Target, a GLPGLI family protein from Salinivirgaceae (possibly a single domain of it): MRYLKFIFFGFISLALGSLQAQENQYKFVHFEELFKEGIYVTFDDFKHQNPVSRHAIIALEDKNDPDFLLKVLSYDRFSYFDSTGQKHTLPSGEIWGMVRRNALYIFHGYALSKVHFNGRWGYFTSYKRTPQPGMNVMPGSYYAVQVPFTAGKRAQTMIVDLKNGKISPFERKDLLEVLNSDSLLKNEYESLTRRKQKQLKYLYLRKLNDKIEFTFPQ

Starting design, an 89-residue minibinder: MTEEEREERRELRELAEELLDLVEQYKRENPGRPLDEIDDLIEYAERLGLLERAYRILSFYIDASEDRPDLSFAAFEAVARAERDESEE

The predicted pose of the binder on its target:
Amino acid sequence: MRYLKFIFFGFISLALGSLQAQENQYKFVHFEELFKEGIYVTFDDFKHQNPVSRHAIIALEDKNDPDFLLKVLSYDRFSYFDSTGQKHTLPSGEIWGMVRRNALYIFHGYALSKVHFNGRWGYFTSYKRTPQPGMNVMPGSYYAVQVPFTAGKRAQTMIVDLKNGKISPFERKDLLEVLNSDSLLKNEYESLTRRKQKQLKYLYLRKLNDKIEFTFPQ
Amino acid sequence: MTEEEREERRELRELAEELLDLVEQYKRENPGRPLDEIDDLIEYAERLGLLERAYRILSFYIDASEDRPDLSFAAFEAVARAERDESEE
Repeated sequence: MRYLKFIFFGFISLALGSLQAQENQYKFVHFEELFKEGIYVTFDDFKHQNPVSRHAIIALEDKNDPDFLLKVLSYDRFSYFDSTGQKHTLPSGEIWGMVRRNALYIFHGYALSKVHFNGRWGYFTSYKRTPQPGMNVMPGSYYAVQVPFTAGKRAQTMIVDLKNGKISPFERKDLLEVLNSDSLLKNEYESLTRRKQKQLKYLYLRKLNDKIEFTFPQ
Repeated sequence: MTEEEREERRELRELAEELLDLVEQYKRENPGRPLDEIDDLIEYAERLGLLERAYRILSFYIDASEDRPDLSFAAFEAVARAERDESEE
């Protein structure tokens, strides 16, 4: 939502104020053209842009509700008809991800988490522990549920390579492996102090994304 | 207080000032437009050519959110404002 809200809002603002500057910022405006709304059962479904659409889902919820997909996934399982008309029933926690309201979400660990990306590489929060009983740790649940904390970190930042679906932790060392594909950028990052490397890892992920051509469907 | 704790507190104060400077500039230049999420601030900073500052703030916010997954941007901003006010005493 945040990246898509930024892109969508930027289009409106640029259309009203400064159209000539739009082309340099349009790398991040492809989300709505890249990703179809729906539930992606596997990464291959996402890769080929073959979601379970809201219209294929068998549910009592109002299919015109903007929160329909979120409400469907709040149940233990959901059912849908595939393109051949065959009915499938899946546990809601066994999906790869979802696109809803112009935002990508990935199910990893114990929650469905929004992916933040501006190109091939995205980052998201993965929960290390099952949420306490009575908690709802779903996209948007941040407004409705306080997560009780126990000792130690409850979440970890992860990166996803949207080209192949591979997920890994995102520490300084993981960024260095990602930067192996661009020796100039890797050398630049390595020339920073260790403190600066920690502070700027998201910037260097952004810099790499800006240099990679990335298109969907694959 | 250890030397490491003093350094951490100094870094927090620096980040709080940098965050609030951007927030205040945003509000002056975009009256009536909400600043509800960190992504809104990143978008604004990008237009100003202040990406390094924005991504330092983002990194800190994400690190804080790993301990507090319910930490809203508004709450993060409020903490920064309290930190600035305390340092000015």

The target site combined a helix running from Arg195 to Arg206, strands carrying Lys114, Tyr123, Thr125, Tyr127 and Ala155 to Thr157, and loops carrying His116, Asn118 and Lys153. The binder met it mainly through its third helix. Residues numbered above 89 belong to the target, and lower numbers to the binder unless marked otherwise. All structures and binding effects here were computed, not measured.

Glu43Ala/Ile62Met/Asp70Gly was a predicted gain for binding over the starting design. Ile62 had rested against Tyr123, Thr157 and Tyr202, and the more flexible methionine kept just the tyrosines. Position 43 had no steady contact, and loop position 70 only grazed the target. The binder shifted, bringing Leu58 against Tyr123 and Pro69 against Ala155. That repacking may have helped, though no substitution could be credited alone. This variant became the current lead.

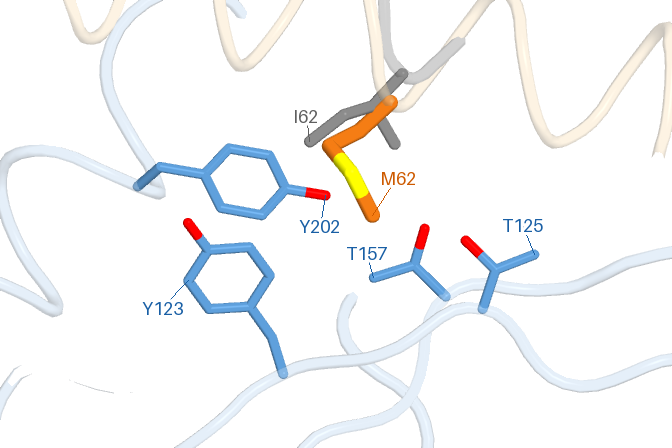
Ile62Met beside target Tyr123, Thr157 and Tyr202, with the old side chain gray, the new one orange and target residues blue. The close-ups each come from a single predicted structure, whose polar contacts are dashed; some don't hold up in repeat predictions, and the text doesn't count them.

With Glu11Leu/Glu66Leu, predicted binding appeared unaffected, and the lead was kept. Leu11 still touched Arg195 but lost the salt bridge to it and a hydrogen bond to Gln199. Leu66 gave up a salt bridge to Lys153 and hydrogen bonds to Thr157, while staying against Ala155 and Gln156. Removing a negative charge near Glu171, along with a new Glu37 salt bridge to Lys114, may have compensated.

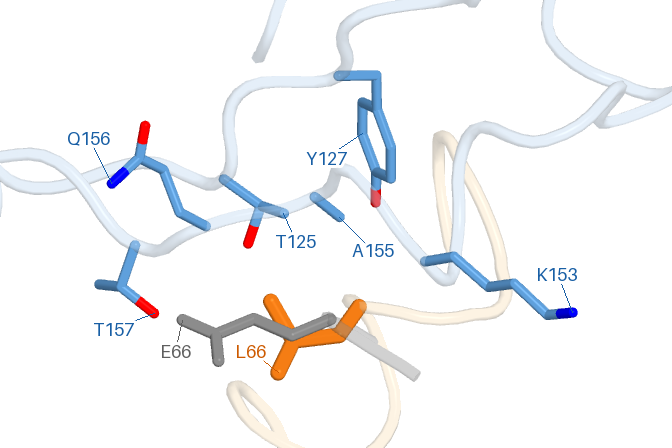
Glu66Leu with target Lys153, Ala155, Gln156 and Thr157.

For Tyr55Phe/Ser59Gln/Pro69Tyr, the modelled interface was worse than the lead's. Phe55 preserved the packing against Tyr202, Leu203 and Arg206 but, lacking a hydroxyl, lost the hydrogen bonds to Asn118 and Arg206. Gln59 dropped serine's hydrogen bond to the Lys198 backbone. These losses plausibly outweighed a new bond from the Tyr69 backbone to Tyr127.

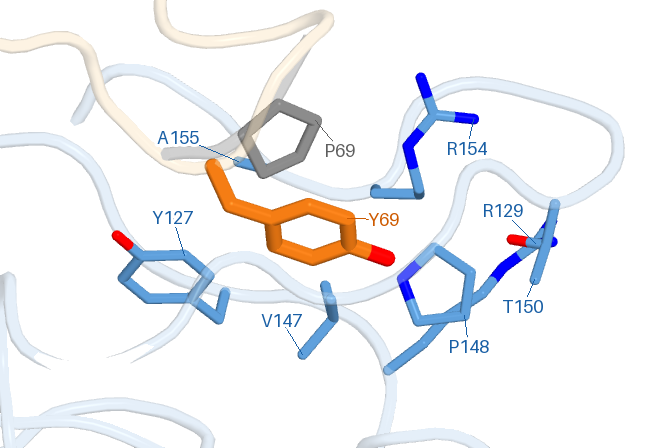
Pro69Tyr with target Tyr127, Val147, Arg154 and Ala155.

Tyr55Arg/Arg56His/Ser65Thr was predicted to be a much weaker binder than the lead. Arg55 formed a salt bridge with Asp210 in place of all the tyrosine's contacts, His56 lay against Leu203 instead of Leu200, and Thr65 found no steady partner. The binder adopted a different pose, suggesting that the tyrosine ring had helped to fix its position.

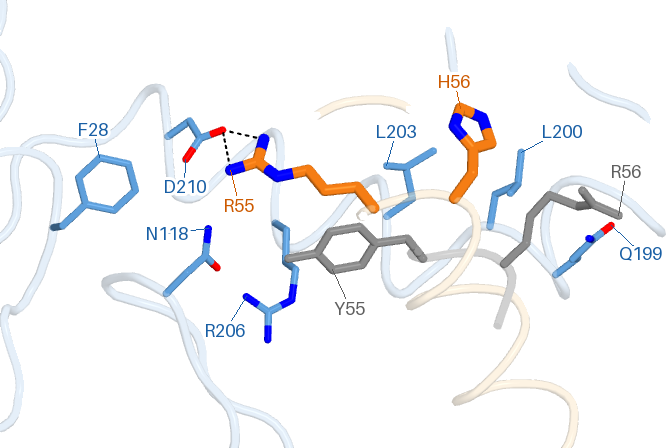
Tyr55Arg and Arg56His with target Asn118, Leu200, Leu203, Arg206 and Asp210.

With Leu51Pro/Leu58Met, the modelled complex strengthened. Pro51 retained little of leucine's contact with Leu203, while Met58 lay against Tyr123 and Tyr202 as before. The gains came elsewhere: Met62 reached His116 and Phe124, and Glu37 paired with Lys114, although Ser59 lost its bond to Lys198. An unbranched side chain at 58 may have let its neighbor settle, but the proline's part could not be separated. This became the current lead, carrying the earlier substitutions with it.

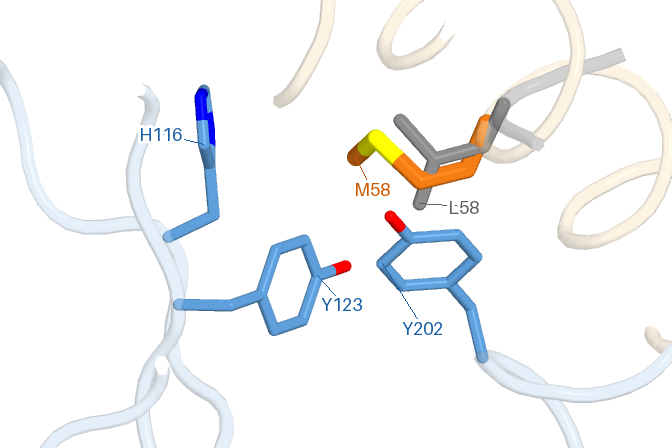
Leu58Met with target His116, Tyr123 and Tyr202.

Relative to the new lead, Glu52Met/Ser59Trp/Glu66Tyr greatly weakened the predicted association. Met52 kept the contacts with Leu200 and Leu203, Trp59 spread from Tyr202 onto Lys198 and Gln199, and Tyr66 traded glutamate's polar bonds for contact with Ala155. The binder shifted, Tyr55 lost Asn118, and Asp39 and Met62 stopped packing against His116. The added bulk may have levered the helix out of place.

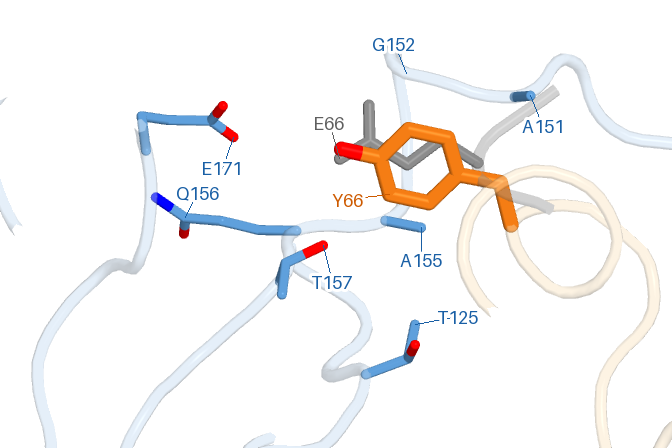
Glu66Tyr with target Ala155, Gln156 and Thr157.

Ser59Asp/Ser65Phe/Glu66Phe was a predicted loss for binding. Asp59 only brushed Tyr202, where serine had packed. Phe65 reached Phe149, and Phe66 exchanged its polar bonds for contacts with Thr125, Tyr127, Ala151 and Ala155. As the pose shifted, Pro69 and Gly70 let go of Tyr127, so the new aromatic contacts seemed to come at the expense of existing ones.

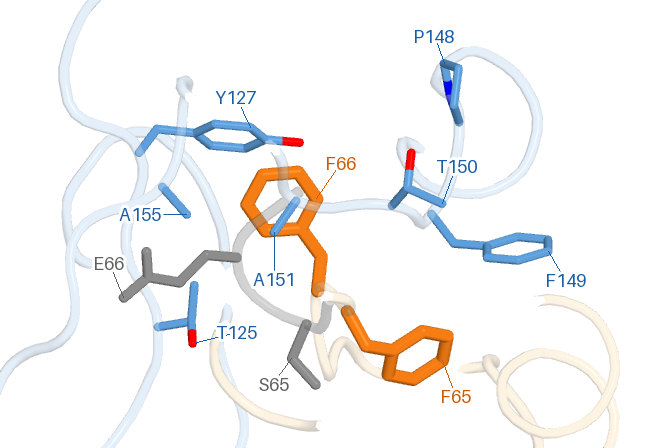
Glu66Phe and Ser65Phe with target Thr125, Tyr127, Phe149 and Ala155, the old binder laid onto the new pose.

In the presence of Arg56His/Met58Phe/Met62Tyr, predicted binding appeared sharply diminished. His56 kept Leu200 and added a hydrogen bond to Gln199. Both new rings lay against Tyr123 and Tyr202, but position 62 lost His116 and Phe124, and Tyr55 lost Asn118. Two rigid rings a helical turn apart may have crowded a surface that methionines could mold to.

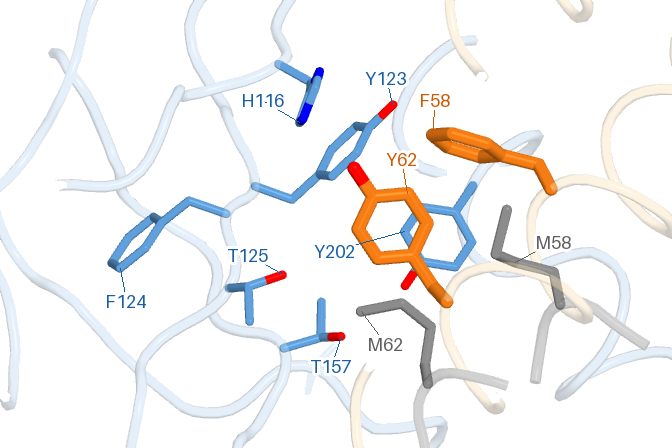
Met62Tyr and Met58Phe with target His116, Tyr123, Phe124 and Tyr202.

For Gly70Asp/Ser72Thr, the computed interface was about as good as the lead's. Asp70 lost glycine's backbone hydrogen bond to Tyr127, position 72 stayed without a steady contact, and Ser65 gained a bond to Thr125. Restoring aspartate cost little, hinting that Gly70 was not essential to the earlier gain.

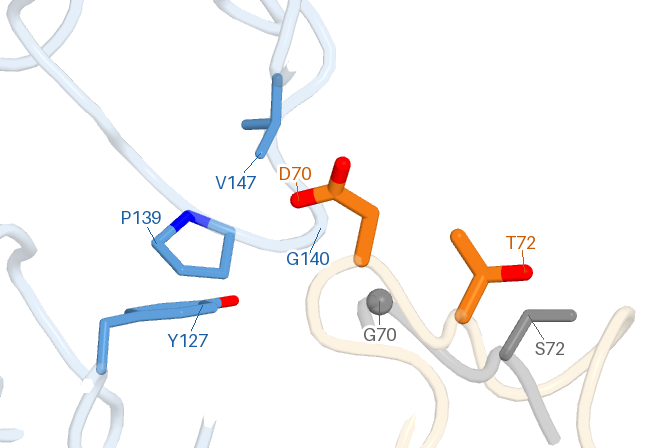
Gly70Asp and Ser72Thr with target Tyr127 and Val147.

Glu8Arg/Glu66Arg/Pro69Met was expected to bind more weakly than the lead. Arg8 lost glutamate's contact with Arg195, perhaps through charge repulsion. Arg66 touched Ala155 but lost the bonds to Lys153 and Thr157, and Met69 kept Tyr127 while swapping Arg154 for Phe149. Any of these could have contributed.

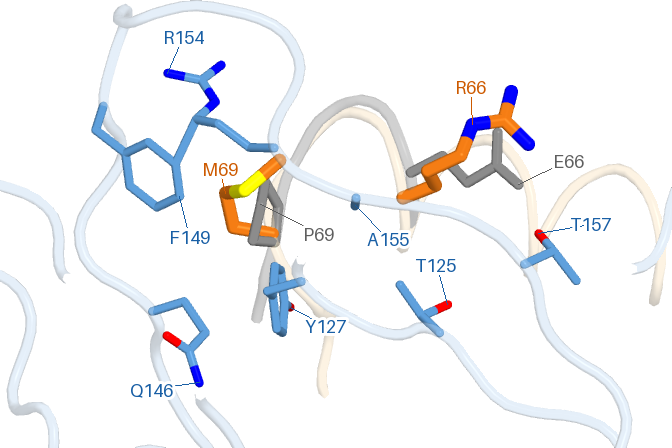
Glu66Arg and Pro69Met with target Tyr127, Phe149, Ala155 and Thr157.

With Glu46His/Glu52Lys, the modelled complex held about as well as before. His46 replaced a salt bridge to Arg206 with packing against that residue and the target's Tyr26. Lys52 kept Leu200 but not Leu203. Neither negative charge seemed essential, and lysine's aliphatic stem could presumably lie on a leucine much as glutamate's had.

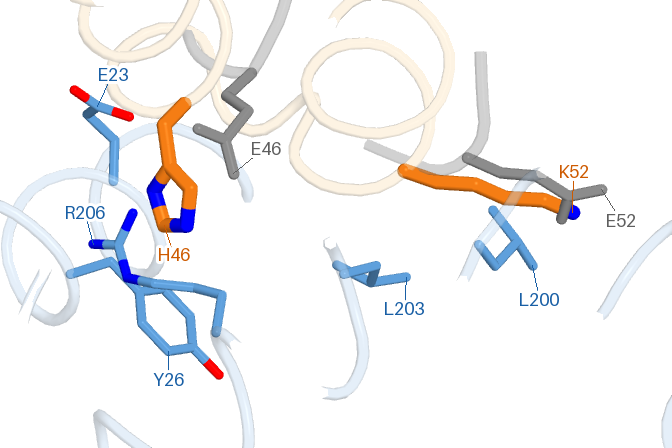
Glu52Lys and Glu46His with target Tyr26, Leu200, Leu203 and Arg206.

Compared with the lead, Tyr55Leu/Glu66Tyr greatly weakened the predicted association. Leu55 still met Leu203 and Arg206 but lost Tyr202 and the hydrogen bonds, while Tyr66 hardly engaged the strand that glutamate had bonded to. Glu52 and Arg56 also came off Leu200. Losing hold at two distant points on the helix probably loosened the whole interface.

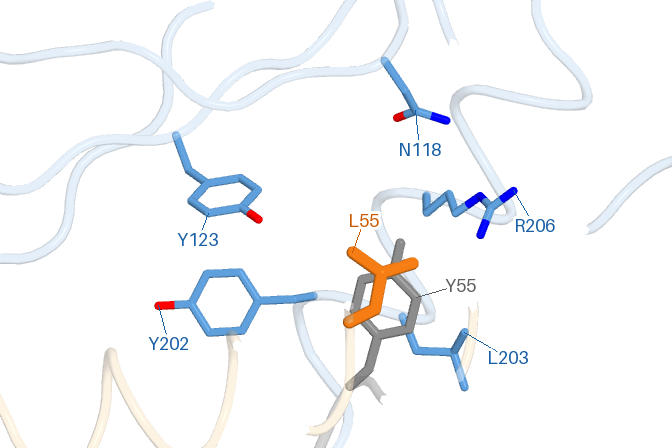
Tyr55Leu with target Asn118, Tyr202, Leu203 and Arg206.

Met62Phe/Ser65Met looked neutral for predicted binding. Phe62 kept all of methionine's partners and added Thr125 and Thr157, and Met65 settled against Thr125, which serine had only skimmed. A ring could therefore fit at 62, so the earlier trouble with tyrosine may have involved its hydroxyl or the accompanying substitutions. The extra contacts brought no clear benefit.

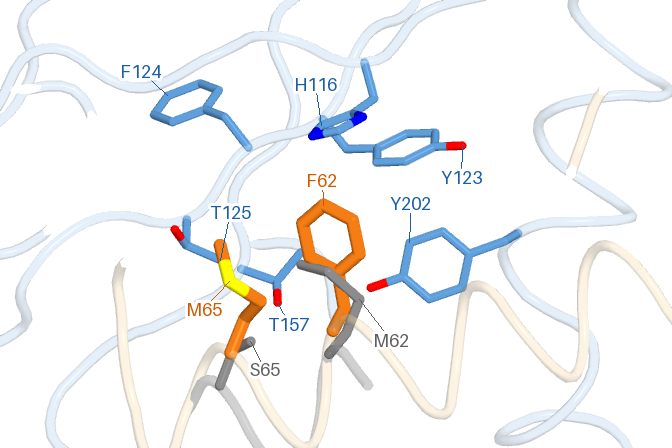
Met62Phe and Ser65Met with target His116, Tyr123, Thr125 and Tyr202.

In the presence of Glu37Asp/Glu66Arg, computed binding appeared unchanged. Asp37 preserved the salt bridge to Lys114. Arg66 again lost Lys153 and Thr157, but here it hydrogen-bonded to the Ala155 backbone, while Ser65 bonded to Thr125 and Tyr127. Arginine at 66 was thus tolerable, and its earlier poor showing may have depended on the changes at 8 and 69.

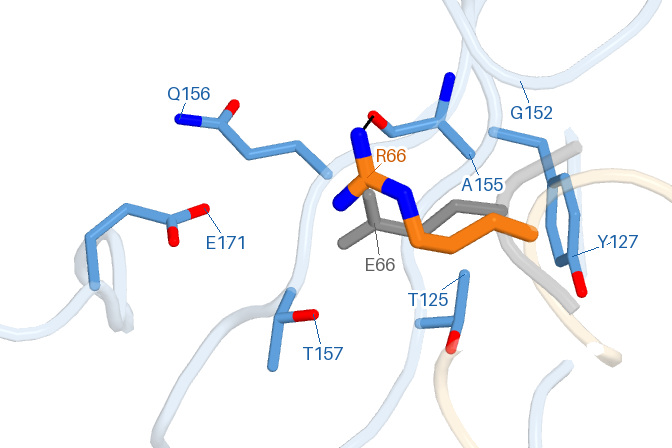
Glu66Arg with target Thr125, Tyr127, Ala155 and Thr157.

For Asp39Ile/Glu52Trp, the predicted interface was far worse than the lead's. Asp39 had formed a salt bridge with Lys114 and a hydrogen bond with His116, and isoleucine made no steady contact. Trp52 touched the same leucines as glutamate, gaining no partner for its size. The lost polar anchor was a plausible cause, though the tryptophan could also have driven the shift in pose.

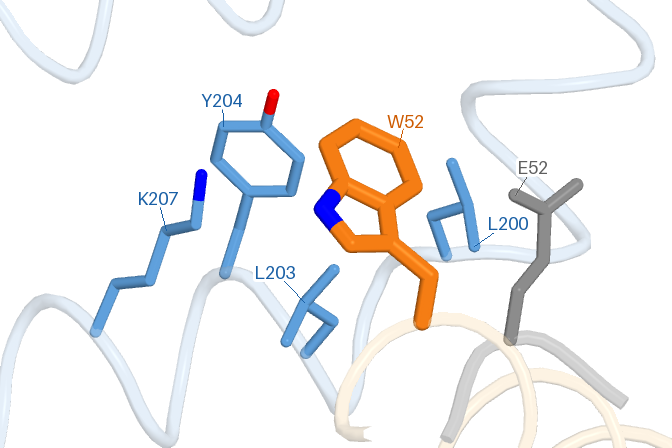
Glu52Trp with target Leu200 and Leu203.

Asp67Tyr/Pro69Trp was predicted to bind about as well as the lead. Tyr67 exchanged a salt bridge to Lys153 for packing along Phe149, Gly152 and Lys153. Trp69 kept Tyr127 and reached a broad patch including Tyr110, Pro131 and Val147. The contacts did not explain why this yielded no gain.

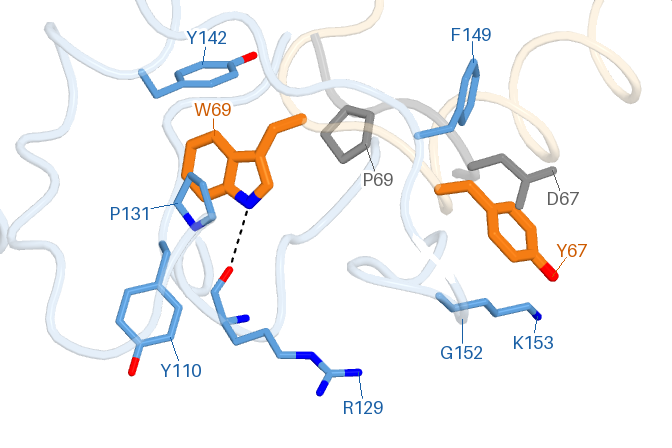
Pro69Trp and Asp67Tyr with target Tyr110, Pro131, Phe149 and Lys153.

With Glu52Tyr/Met58Trp/Met62Asp, the modelled complex weakened severely. No reliable pose emerged, so new contacts could not be assigned. A charge at 62 and a large ring at 58 would plausibly both fit poorly against Tyr123 and Tyr202, and an effect of Tyr52 could not be excluded.

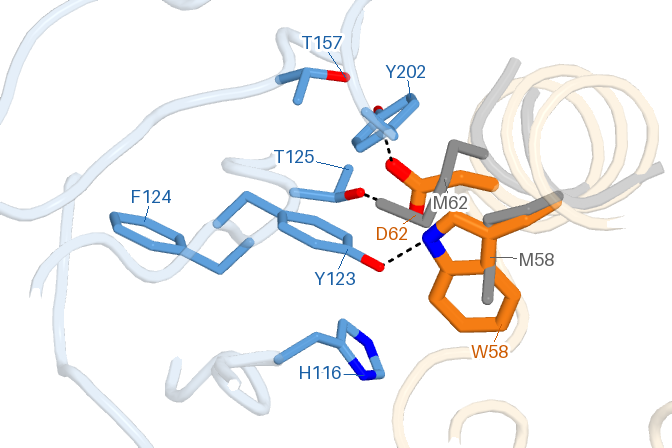
Met62Asp and Met58Trp with target His116, Tyr123, Phe124 and Tyr202.

The best design overall carried Glu43Ala/Leu51Pro/Leu58Met/Ile62Met/Asp70Gly. It had a confidently modelled interface and was predicted to bind far better than the starting design.

Its sequence: MTEEEREERRELRELAEELLDLVEQYKRENPGRPLDEIDDLIAYAERLGLPERAYRIMSFYMDASEDRPGLSFAAFEAVARAERDESEE

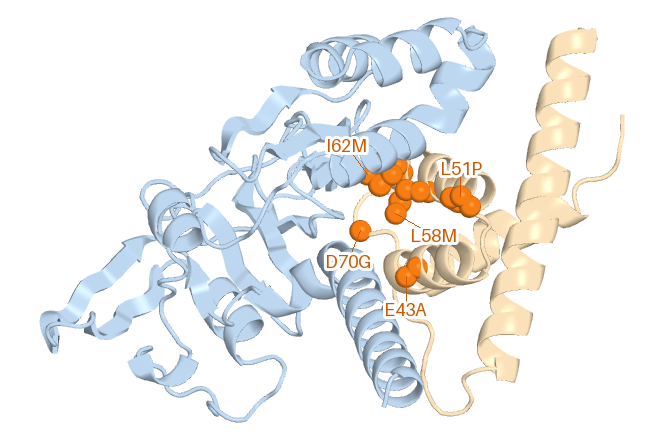
The final complex, with the target pale blue, the binder pale orange and side chains that differ from the start as orange spheres.

Because substitutions came in groups, the preferences at single positions remained inferences. The predictions favored a helix with flexible hydrophobic side chains at 58 and 62 against the target's Tyr123 and Tyr202: methionine at both, or equally phenylalanine at 62. They favored tyrosine at 55, its ring against Tyr202 and Leu203 and its hydroxyl toward Asn118 and Arg206. A small serine at 59, arginine at 56 over Leu200, and acidic residues at 37 and 39 facing Lys114 completed the preferred surface.

Glutamate at 66 bonded to Lys153 and Thr157, but leucine or arginine could stand in for it in some combinations. Positions 46, 65, 67, 69 and 70 also accepted some changes without a predicted gain. The predictions argued against replacing Tyr55, Ser59 or Asp39, against histidine at 56, against tyrosine or aspartate at 62, and against aromatic rings at 52, 58 or 66. Bulk that added contacts did not improve predicted binding, and it often coincided with the loss of contacts already in place.